Designing a nanobody against a disulfide isomerase/thiol-disulfide oxidase from Gammaproteobacteria

Target sequence: MWQKMEKASWILDGKKDAPVVLYVFADPFCPYCKQFWQQARPWVESGKVQLRTLLVGVIKPESPATAAAILAAKDPAKTWHDYEASAGKMKLEVPAFIPRRR

Starting nanobody, numbered sequentially along the chain: QVQLVESGGGLVQAGGSLRLSCAASGFSISVWRMEWYRQAPGKEREGIALISPDGHGTRYADSVKGRFTISRDNAKNTVYLQMNSLKPEDTAVYYCNVLRSASPFLIIRYWGQGTQVTVSA

The two are predicted to dock like this:
Amino acid sequence: MWQKMEKASWILDGKKDAPVVLYVFADPFCPYCKQFWQQARPWVESGKVQLRTLLVGVIKPESPATAAAILAAKDPAKTWHDYEASAGKMKLEVPAFIPRRR
Amino acid sequence: QVQLVESGGGLVQAGGSLRLSCAASGFSISVWRMEWYRQAPGKEREGIALISPDGHGTRYADSVKGRFTISRDNAKNTVYLQMNSLKPEDTAVYYCNVLRSASPFLIIRYWGQGTQVTVSA
């Protein structure tokens, strides 16, 4: 259904009118997701590809809290970008509770 | 290389008809749901019709129900939109697209470049 896909909480990365849109289900601790994110940079920056990242919390016990911290940030898209650009080394302020798993 | 190319748009008077085509290359449409969207000036893209791989499952937005018919010819790798009883509010760029699962964690939506439909009063 069109509405379900369009109403999902994703992190936007790229131009709105990119001809190719990738919906990526990513865990903050997934090494393949980080490699994919890095490999996508030329395509995203050229405007040919837009990423829509759906954060999931399945790889580590810390995954749900880390995903929630990114989504709760002032600018989730910038926070995710910086986290992936740091290969996950950036420190995140984890909320006292996890308001949402997505 | 996956590509979708829309054609058949143009200027038509209210009450008229147009048939749009979406020619696909670089993949077979036969196993994928195909969709039509449109974008009117100053508005976001809205989904207007979709069709299942076998052609038997169709759905339409309320704004076009009974006037538009989506169809597919898998042998020609092409999807169609028959638009009847056109209204000025149908004026938009019409896009076809396909949503493909590439892996359990990656879904890719490919858009065509669009074809302009203008309906004059």
């Amino acid at each position: 259904m069109w509405q379900k896909m369009e109403k999902a909480s994703w992190i936007l990365d790229g131009k709105k009118d990119a001809p190719v849109v990738l919906y990526v289900f990513a865990d903050p601790f997934c090494p393949y997701c980080k490699q994919f994110w890095q490999q996508a940079r030329p395509w995203v920056e050229s405007g040919k590809v837009q990423l829509r990242t759906l954060l999931v919390g399945v790889i580590k016990p810390e995954s749900p809290a880390t995903a929630a911290a990114i989504l709760a940030a002032k600018d989730p898209a910038k926070t995710w970008h910086d986290y992936e650009a740091s290969a996950g080394k950036m420190k995140l302020e984890v909320p006292a509770f996890i308001p949402r798993r997505r | 290389q996956v590509q979708l190319v829309e054609s058949g748009g143009g200027l038509v008077q209210a009450g008229g008809s147009l048939r749009l085509s979406c020619a696909a290359s670089g993949f077979s449409i036969s196993v994928w749901r195909m969709e039509w969207y449109r974008q009117a000036p100053g508005k976001e893209r809205e989904g207007i019709a979709l069709i299942s791989p076998d052609g038997h499952g169709t759905r339409y937005a309320d704004s076009v129900k009974g006037r538009f018919t989506i169809s597919r010819d898998n042998a020609k790798n092409t999807v169609y939109l028959q638009m009847n009883s056109l209204k000025p509010e149908d004026t938009a760029v019409y896009y076809c697209n396909v949503l493909r699962s590439a892996s359990p964690f990656l879904i890719i939506r490919y858009w065509g470049q669009g074809t302009q439909v203008t309906v004059s009063a």

All structures and binding outcomes described here were computed predictions, and none was measured.

Trial 1. The nanobody's CDR3 was changed from I to W at position 107 and from R to L at position 109. Predicted affinity decreased, and the starting design remained the baseline. I107 had lain against target Y23 and F25, and the backbones of I107 and R109 had hydrogen bonded to target Y23 and V21, as paired strands do. The variant could not be placed reliably, so crowding by the larger W was only a possible explanation.

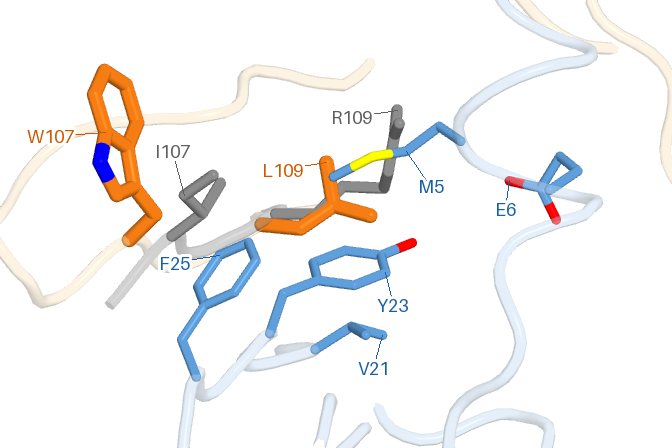
I to W at 107 and R to L at 109 are overlaid on the earlier pose near target V21, Y23 and F25, with old side chains gray, new ones orange and target residues blue. Only one of the repeated predictions is pictured each time, with dashes for its possible hydrogen bonds; the text goes by what most predictions agree on, which may be fewer bonds.

Trial 2. G to D at framework position 47, together with F to I at CDR3 position 105, was predicted to be severely damaging. G47 had only grazed target W2, while F105 had made a backbone hydrogen bond with target F25. No dependable binding mode emerged. Either the new charge or the loss of the aromatic ring could have been responsible.

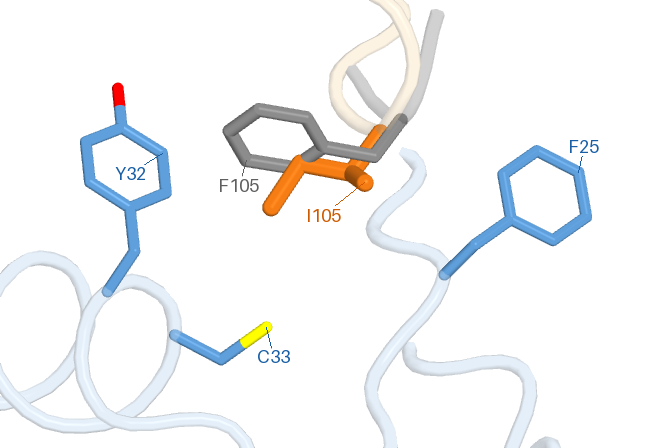
F to I at 105 is shown with target F25, Y32 and C33.

Trial 3. The changes were G to V at position 47 and I to L at position 108. Predicted affinity fell sharply. Binder I108 had rested against target L22, and the variant's placement was uncertain. I and L have the same size but branch at different carbons, so shape may have mattered, although the change at 47 could not be excluded.

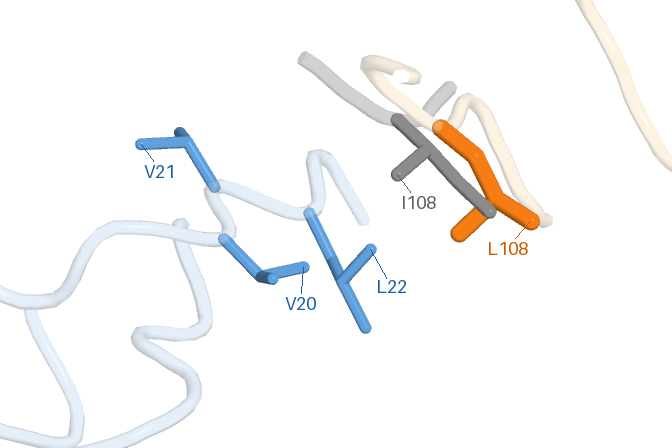
I to L at 108 is shown with target V20, V21 and L22.

Trial 4. CDR3 received L to M at position 99, L to I at position 106 and I to E at position 108. The combination was predicted to be damaging. In the baseline, L99 had met target Y23, L106 had met target L22 and F36, and I108 had also met L22. The new complex was too uncertain to interpret, but a carboxylate would be expected to suit this nonpolar patch poorly.

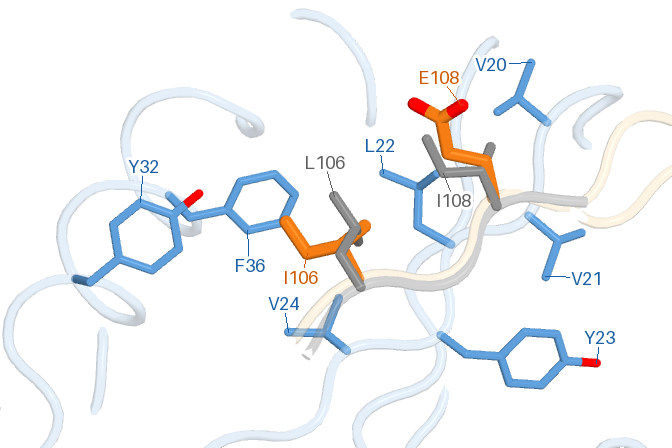
L to I at 106 and I to E at 108 are shown with target L22, V24 and F36.

Trial 5. A to I at framework position 49 was combined with F to W at position 105. Predicted affinity increased, and this design became the baseline. Binder residue 49 only brushed target W2 before and after, and W105 kept the backbone hydrogen bond to target F25. A larger ring offers more surface to bury, but these unchanged contacts did not explain the gain.

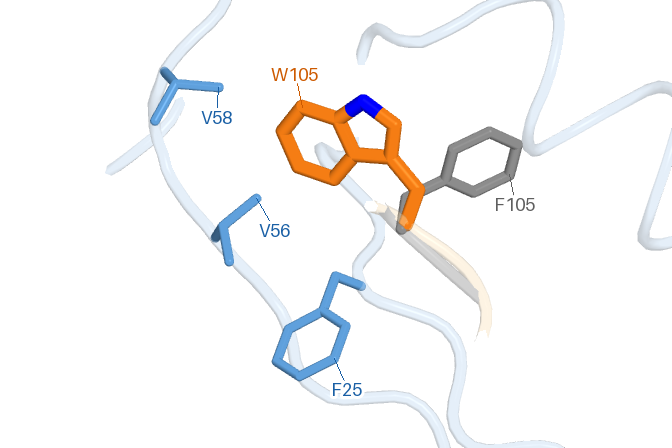
F to W at 105 is shown with target F25, V56 and V58.

Trial 6. L to W at CDR2 position 50 and R to V at position 109 brought a large decrease in predicted affinity. L50 had leaned on target W2. In this baseline, R109 had formed a salt bridge with target E6 as well as its backbone bond to target V21. The variant had no trustworthy pose. V cannot pair with a carboxylate, which may have contributed, as may the extra bulk at 50.

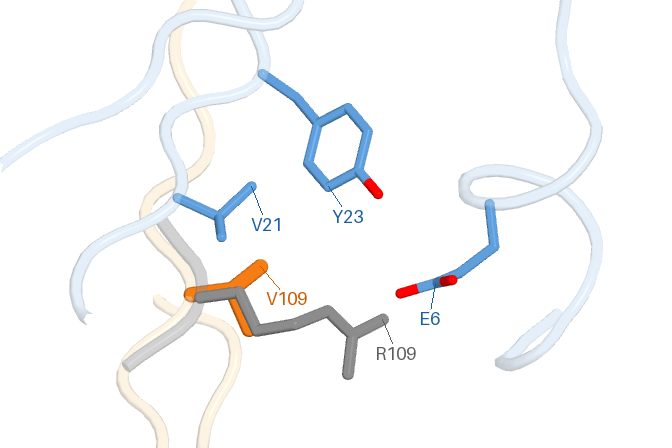
R to V at 109 is shown with target E6, V21 and Y23.

Trial 7. I to V at framework position 48, with L to N at position 50, was predicted to be advantageous. Both changes were carried into the new baseline. Binder residue 48 still made only glancing contact with target W2, and N50 lay against that ring as L50 had. The contacts gave no clear reason for the improvement, but showed that a polar amide could occupy this spot.

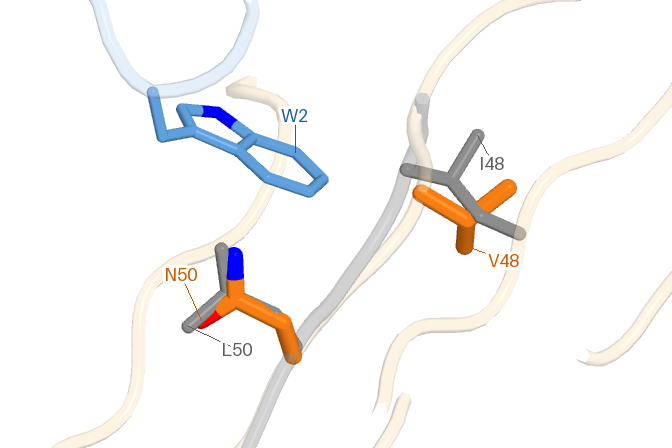
L to N at 50 and I to V at 48 are shown with target W2.

Trial 8. The changes were I to F at position 108 and Y to W at position 110, both in CDR3. They were predicted to be highly damaging. I108 had covered target L22 and Y110 had covered target V20, but the variant's position on the target was unresolved. Both replacements were larger, suggesting that added hydrophobic bulk did not fit along this part of the strand.

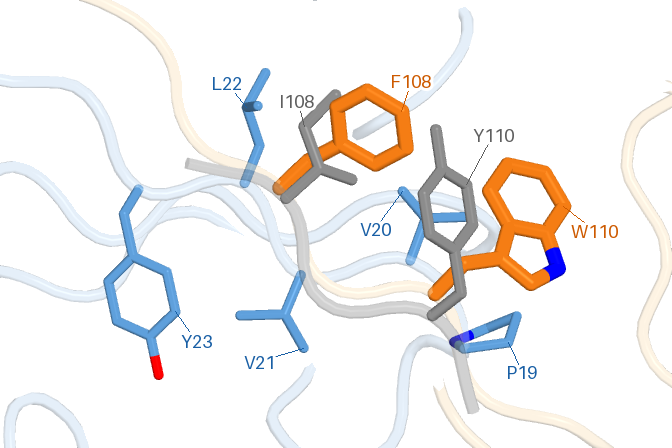
I to F at 108 and Y to W at 110 are shown with target P19, V20 and L22.

Trial 9. This trial made V to I at position 48, W to F at position 105 and I to V at position 108. Predicted affinity decreased greatly. In the baseline, binder W105 now nestled against target V24 and F36. F105 kept the backbone bond to target F25 but exchanged those contacts for target Y32. V108 still reached target L22, residue 48 still skimmed target W2, and binder R59 gained contact with target M1. The lost packing at 105 was a plausible cause, though not an isolated one.

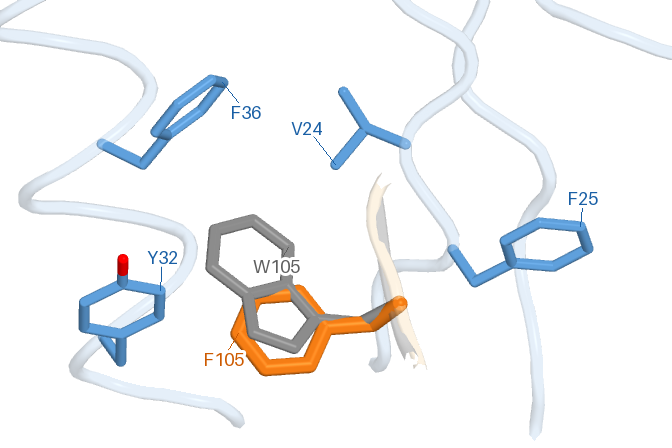
W to F at 105 is shown with target V24, F25, Y32 and F36.

Trial 10. L to I at position 106 was paired with I to L at position 108, and predicted affinity dropped steeply. The original side chains had shared target L22, with L106 also reaching target F36. The variant could not be positioned with confidence. Because the swap preserved composition and hydrophobicity, it implied that side-chain shape or backbone preference mattered at one or both positions.

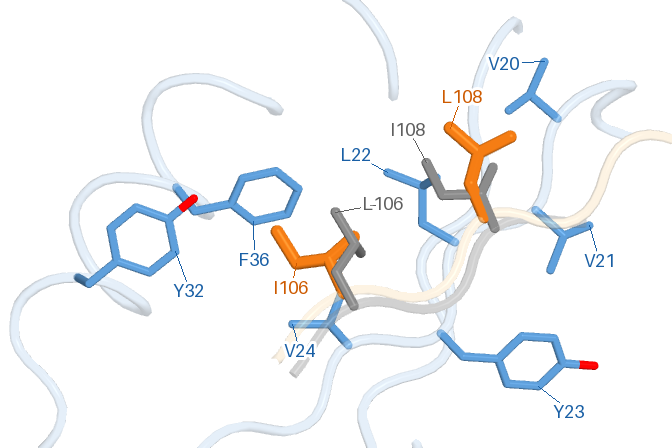
L to I at 106 and I to L at 108 are shown with target L22, V24 and F36.

Trial 11. L to M at position 99 and Y to D at position 110 were together predicted to be very damaging. M99 retained the contact with target Y23 and added target M5. D110, however, only brushed target P19 and V20, whereas Y110 had sat firmly against V20. The neighboring binder residue W111 lost both its backbone hydrogen bond and its packing with target P19. The short, charged side chain probably loosened this end of the paired strands.

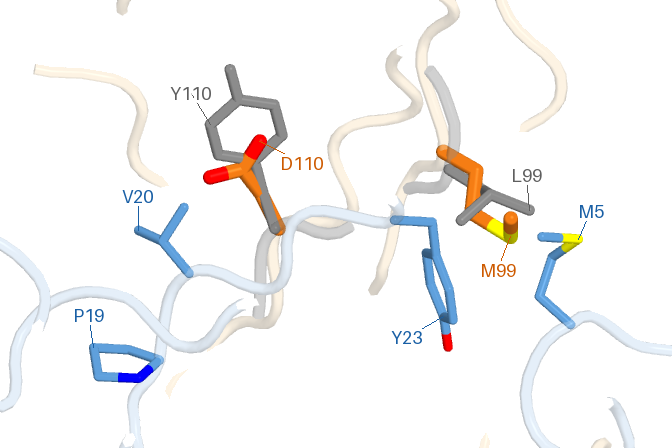
L to M at 99 and Y to D at 110 are shown with target M5, P19, V20 and Y23.

Trial 12. With V to M at position 48 and L to P at position 99, predicted affinity was much lower. Binder V48 had had little contact with target W2, while L99 had pressed against target Y23. No credible complex was obtained. P restricts the backbone and lacks an amide hydrogen, so it may have distorted the base of CDR3 as well as removing a useful side chain.

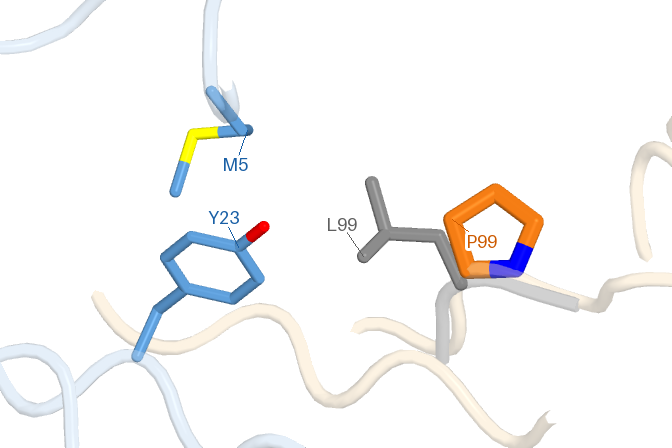
L to P at 99 is overlaid on the earlier pose beside target M5 and Y23.

Trial 13. The changes were E to T at framework position 46, I to V at position 108 and R to I at position 109. A large loss of affinity was predicted. Binder E46 had only grazed target Q3, whereas I108 had contacted target L22 and R109 had paired with target E6. The new pose was unreliable. Shortening 108 and removing the charge at 109 were the likelier causes, given the closer contacts at those positions.

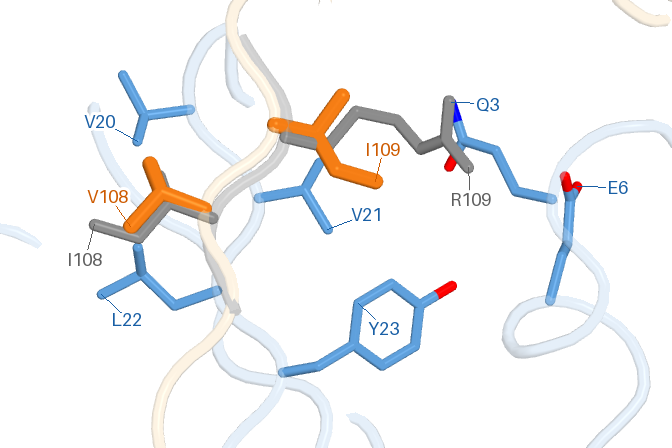
R to I at 109 and I to V at 108 are shown with target E6, V21 and L22.

Trial 14. L to H at position 99, L to V at position 106 and I to L at position 107 were predicted to be strongly damaging. Binder L99 and I107 had both lain against target Y23, with I107 also meeting target F25, while L106 had met target L22 and F36. The variant found no convincing placement. Several close-fitting side chains had changed at once, so the loss could not be assigned to any one.

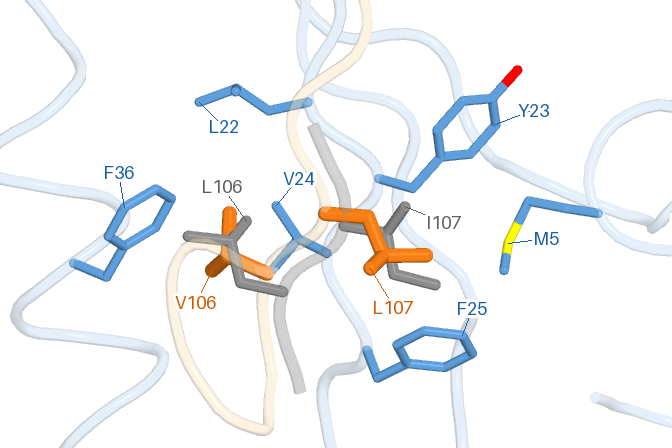
I to L at 107 and L to V at 106 are shown with target L22, Y23, F25 and F36.

Trial 15. The framework received E to T at position 46, G to L at position 47 and I to L at position 49. Predicted affinity increased, and all three changes entered the baseline. None of the new residues held a lasting target contact, and the backbone hydrogen bond that G47 had by then formed with target Q3 disappeared. Target W2 left binder N50 and R59 and settled against binder L99 and I107. The benefit may therefore have been indirect, through W2 joining the hydrophobic CDR3 cluster. It also showed that position 47 did not require G.

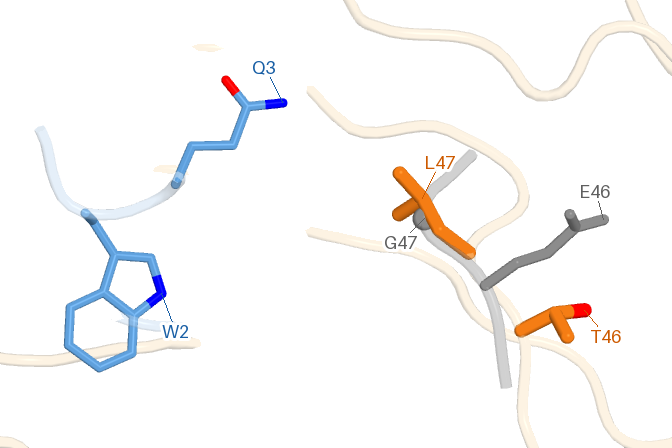
G to L at 47 and E to T at 46 are shown with target W2 and Q3.

Trial 16. L to A at position 49, N to L at position 50 and W to F at position 105 restored three starting residues. Predicted affinity decreased markedly. Binder residues 49 and 50 made no persistent target contact in either design. F105 kept its backbone bond to target F25 but lost the contacts of W105 with target V24 and F36. This echoed trial 9 and supported a role for the larger ring, although indirect effects from 49 and 50 remained possible.

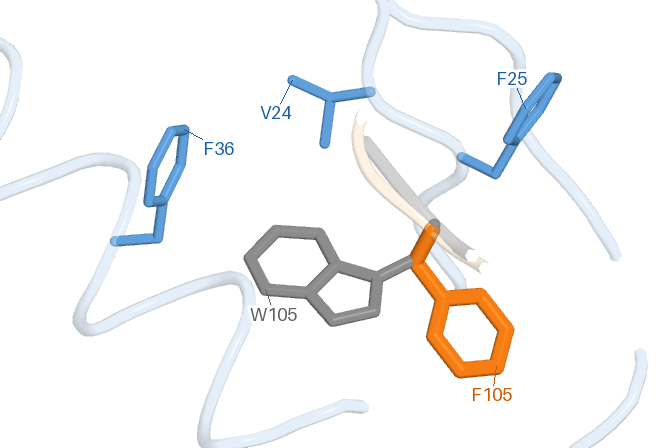
W to F at 105 is shown with target V24, F25 and F36.

Trial 17. CDR3 was given L to S at position 99, L to V at position 106 and R to L at position 109. The set was predicted to be severely damaging. L99 had bridged target W2 and Y23, L106 had contacted target L22 and F36, and R109 had paired with target E6. The resulting pose was uncertain, but the changes offered less nonpolar surface at 99 and 106 and no charge at 109.

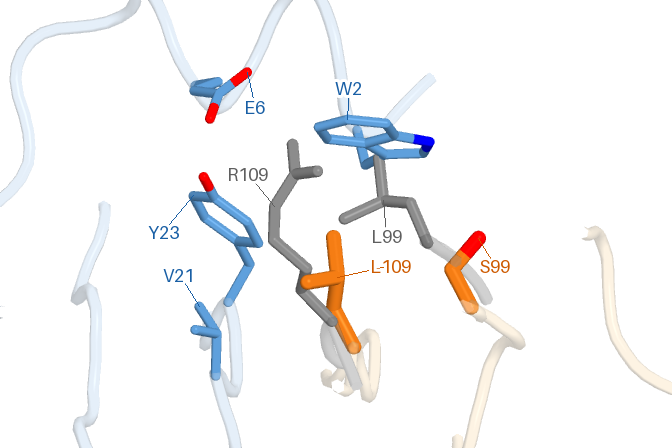
R to L at 109 and L to S at 99 are shown with target W2, E6 and Y23.

Trial 18. L to D at position 99 and L to D at position 106 lowered predicted affinity greatly. The first L had lain against target W2 and Y23, and the second against target L22 and F36. No reliable complex was modelled. Burying carboxylates there would strip away their water without supplying a countercharge, a likely reason for the loss.

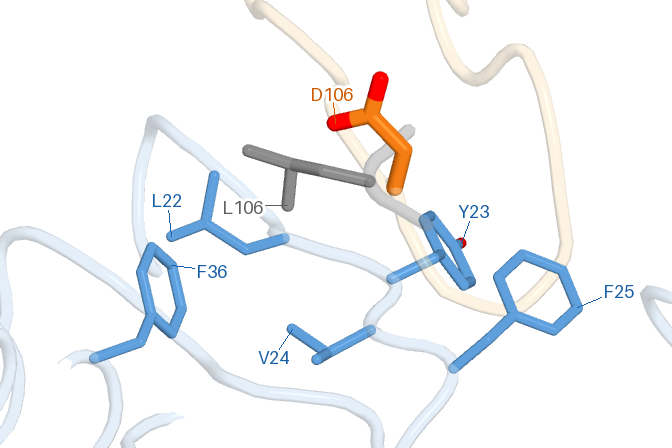
L to D at 106 is overlaid on the earlier pose near target L22, V24 and F36.

The best design overall was that of trial 15, which carried T46, L47, V48, L49, N50 and W105. Its predicted affinity was far higher than that of the starting design, although its modelled interface was only moderately certain.

Final sequence: QVQLVESGGGLVQAGGSLRLSCAASGFSISVWRMEWYRQAPGKERTLVLNISPDGHGTRYADSVKGRFTISRDNAKNTVYLQMNSLKPEDTAVYYCNVLRSASPWLIIRYWGQGTQVTVSA

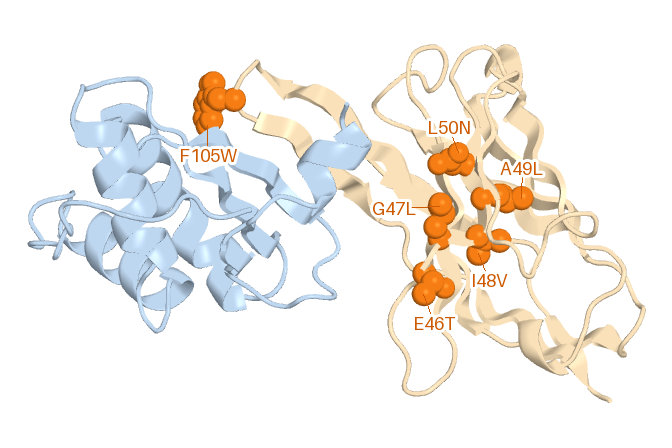
The whole final complex is shown with the target pale blue, the binder pale orange and side chains that differ from the start as orange spheres.

For this target, the predictions favored a binder strand running alongside the target's own, with backbone hydrogen bonds from binder positions 105, 107, 109 and 111 to target F25, Y23, V21 and P19, respectively. The preferred side chains were mostly hydrophobic and closely fitted: W105 against target V24 and F36, L106 against L22 and F36, I108 against L22, and L99 and I107 against W2 and Y23. Binder Y110 and W111 supplied rings to cover target V20 and P19, and R109 supplied a positive charge for target E6.

The predictions disfavored designs that put acidic residues at binder positions 99, 106, 108 or 110, replaced R109 with a nonpolar residue, or shrank W105. Even conservative exchanges among I, L and V at 106 to 108 appeared only in designs with lower predicted affinity. Binder positions 46 to 50 were more open to change and seemed to act indirectly. Since every trial combined changes, these preferences were inferences from recurring patterns, and no single change was tested alone.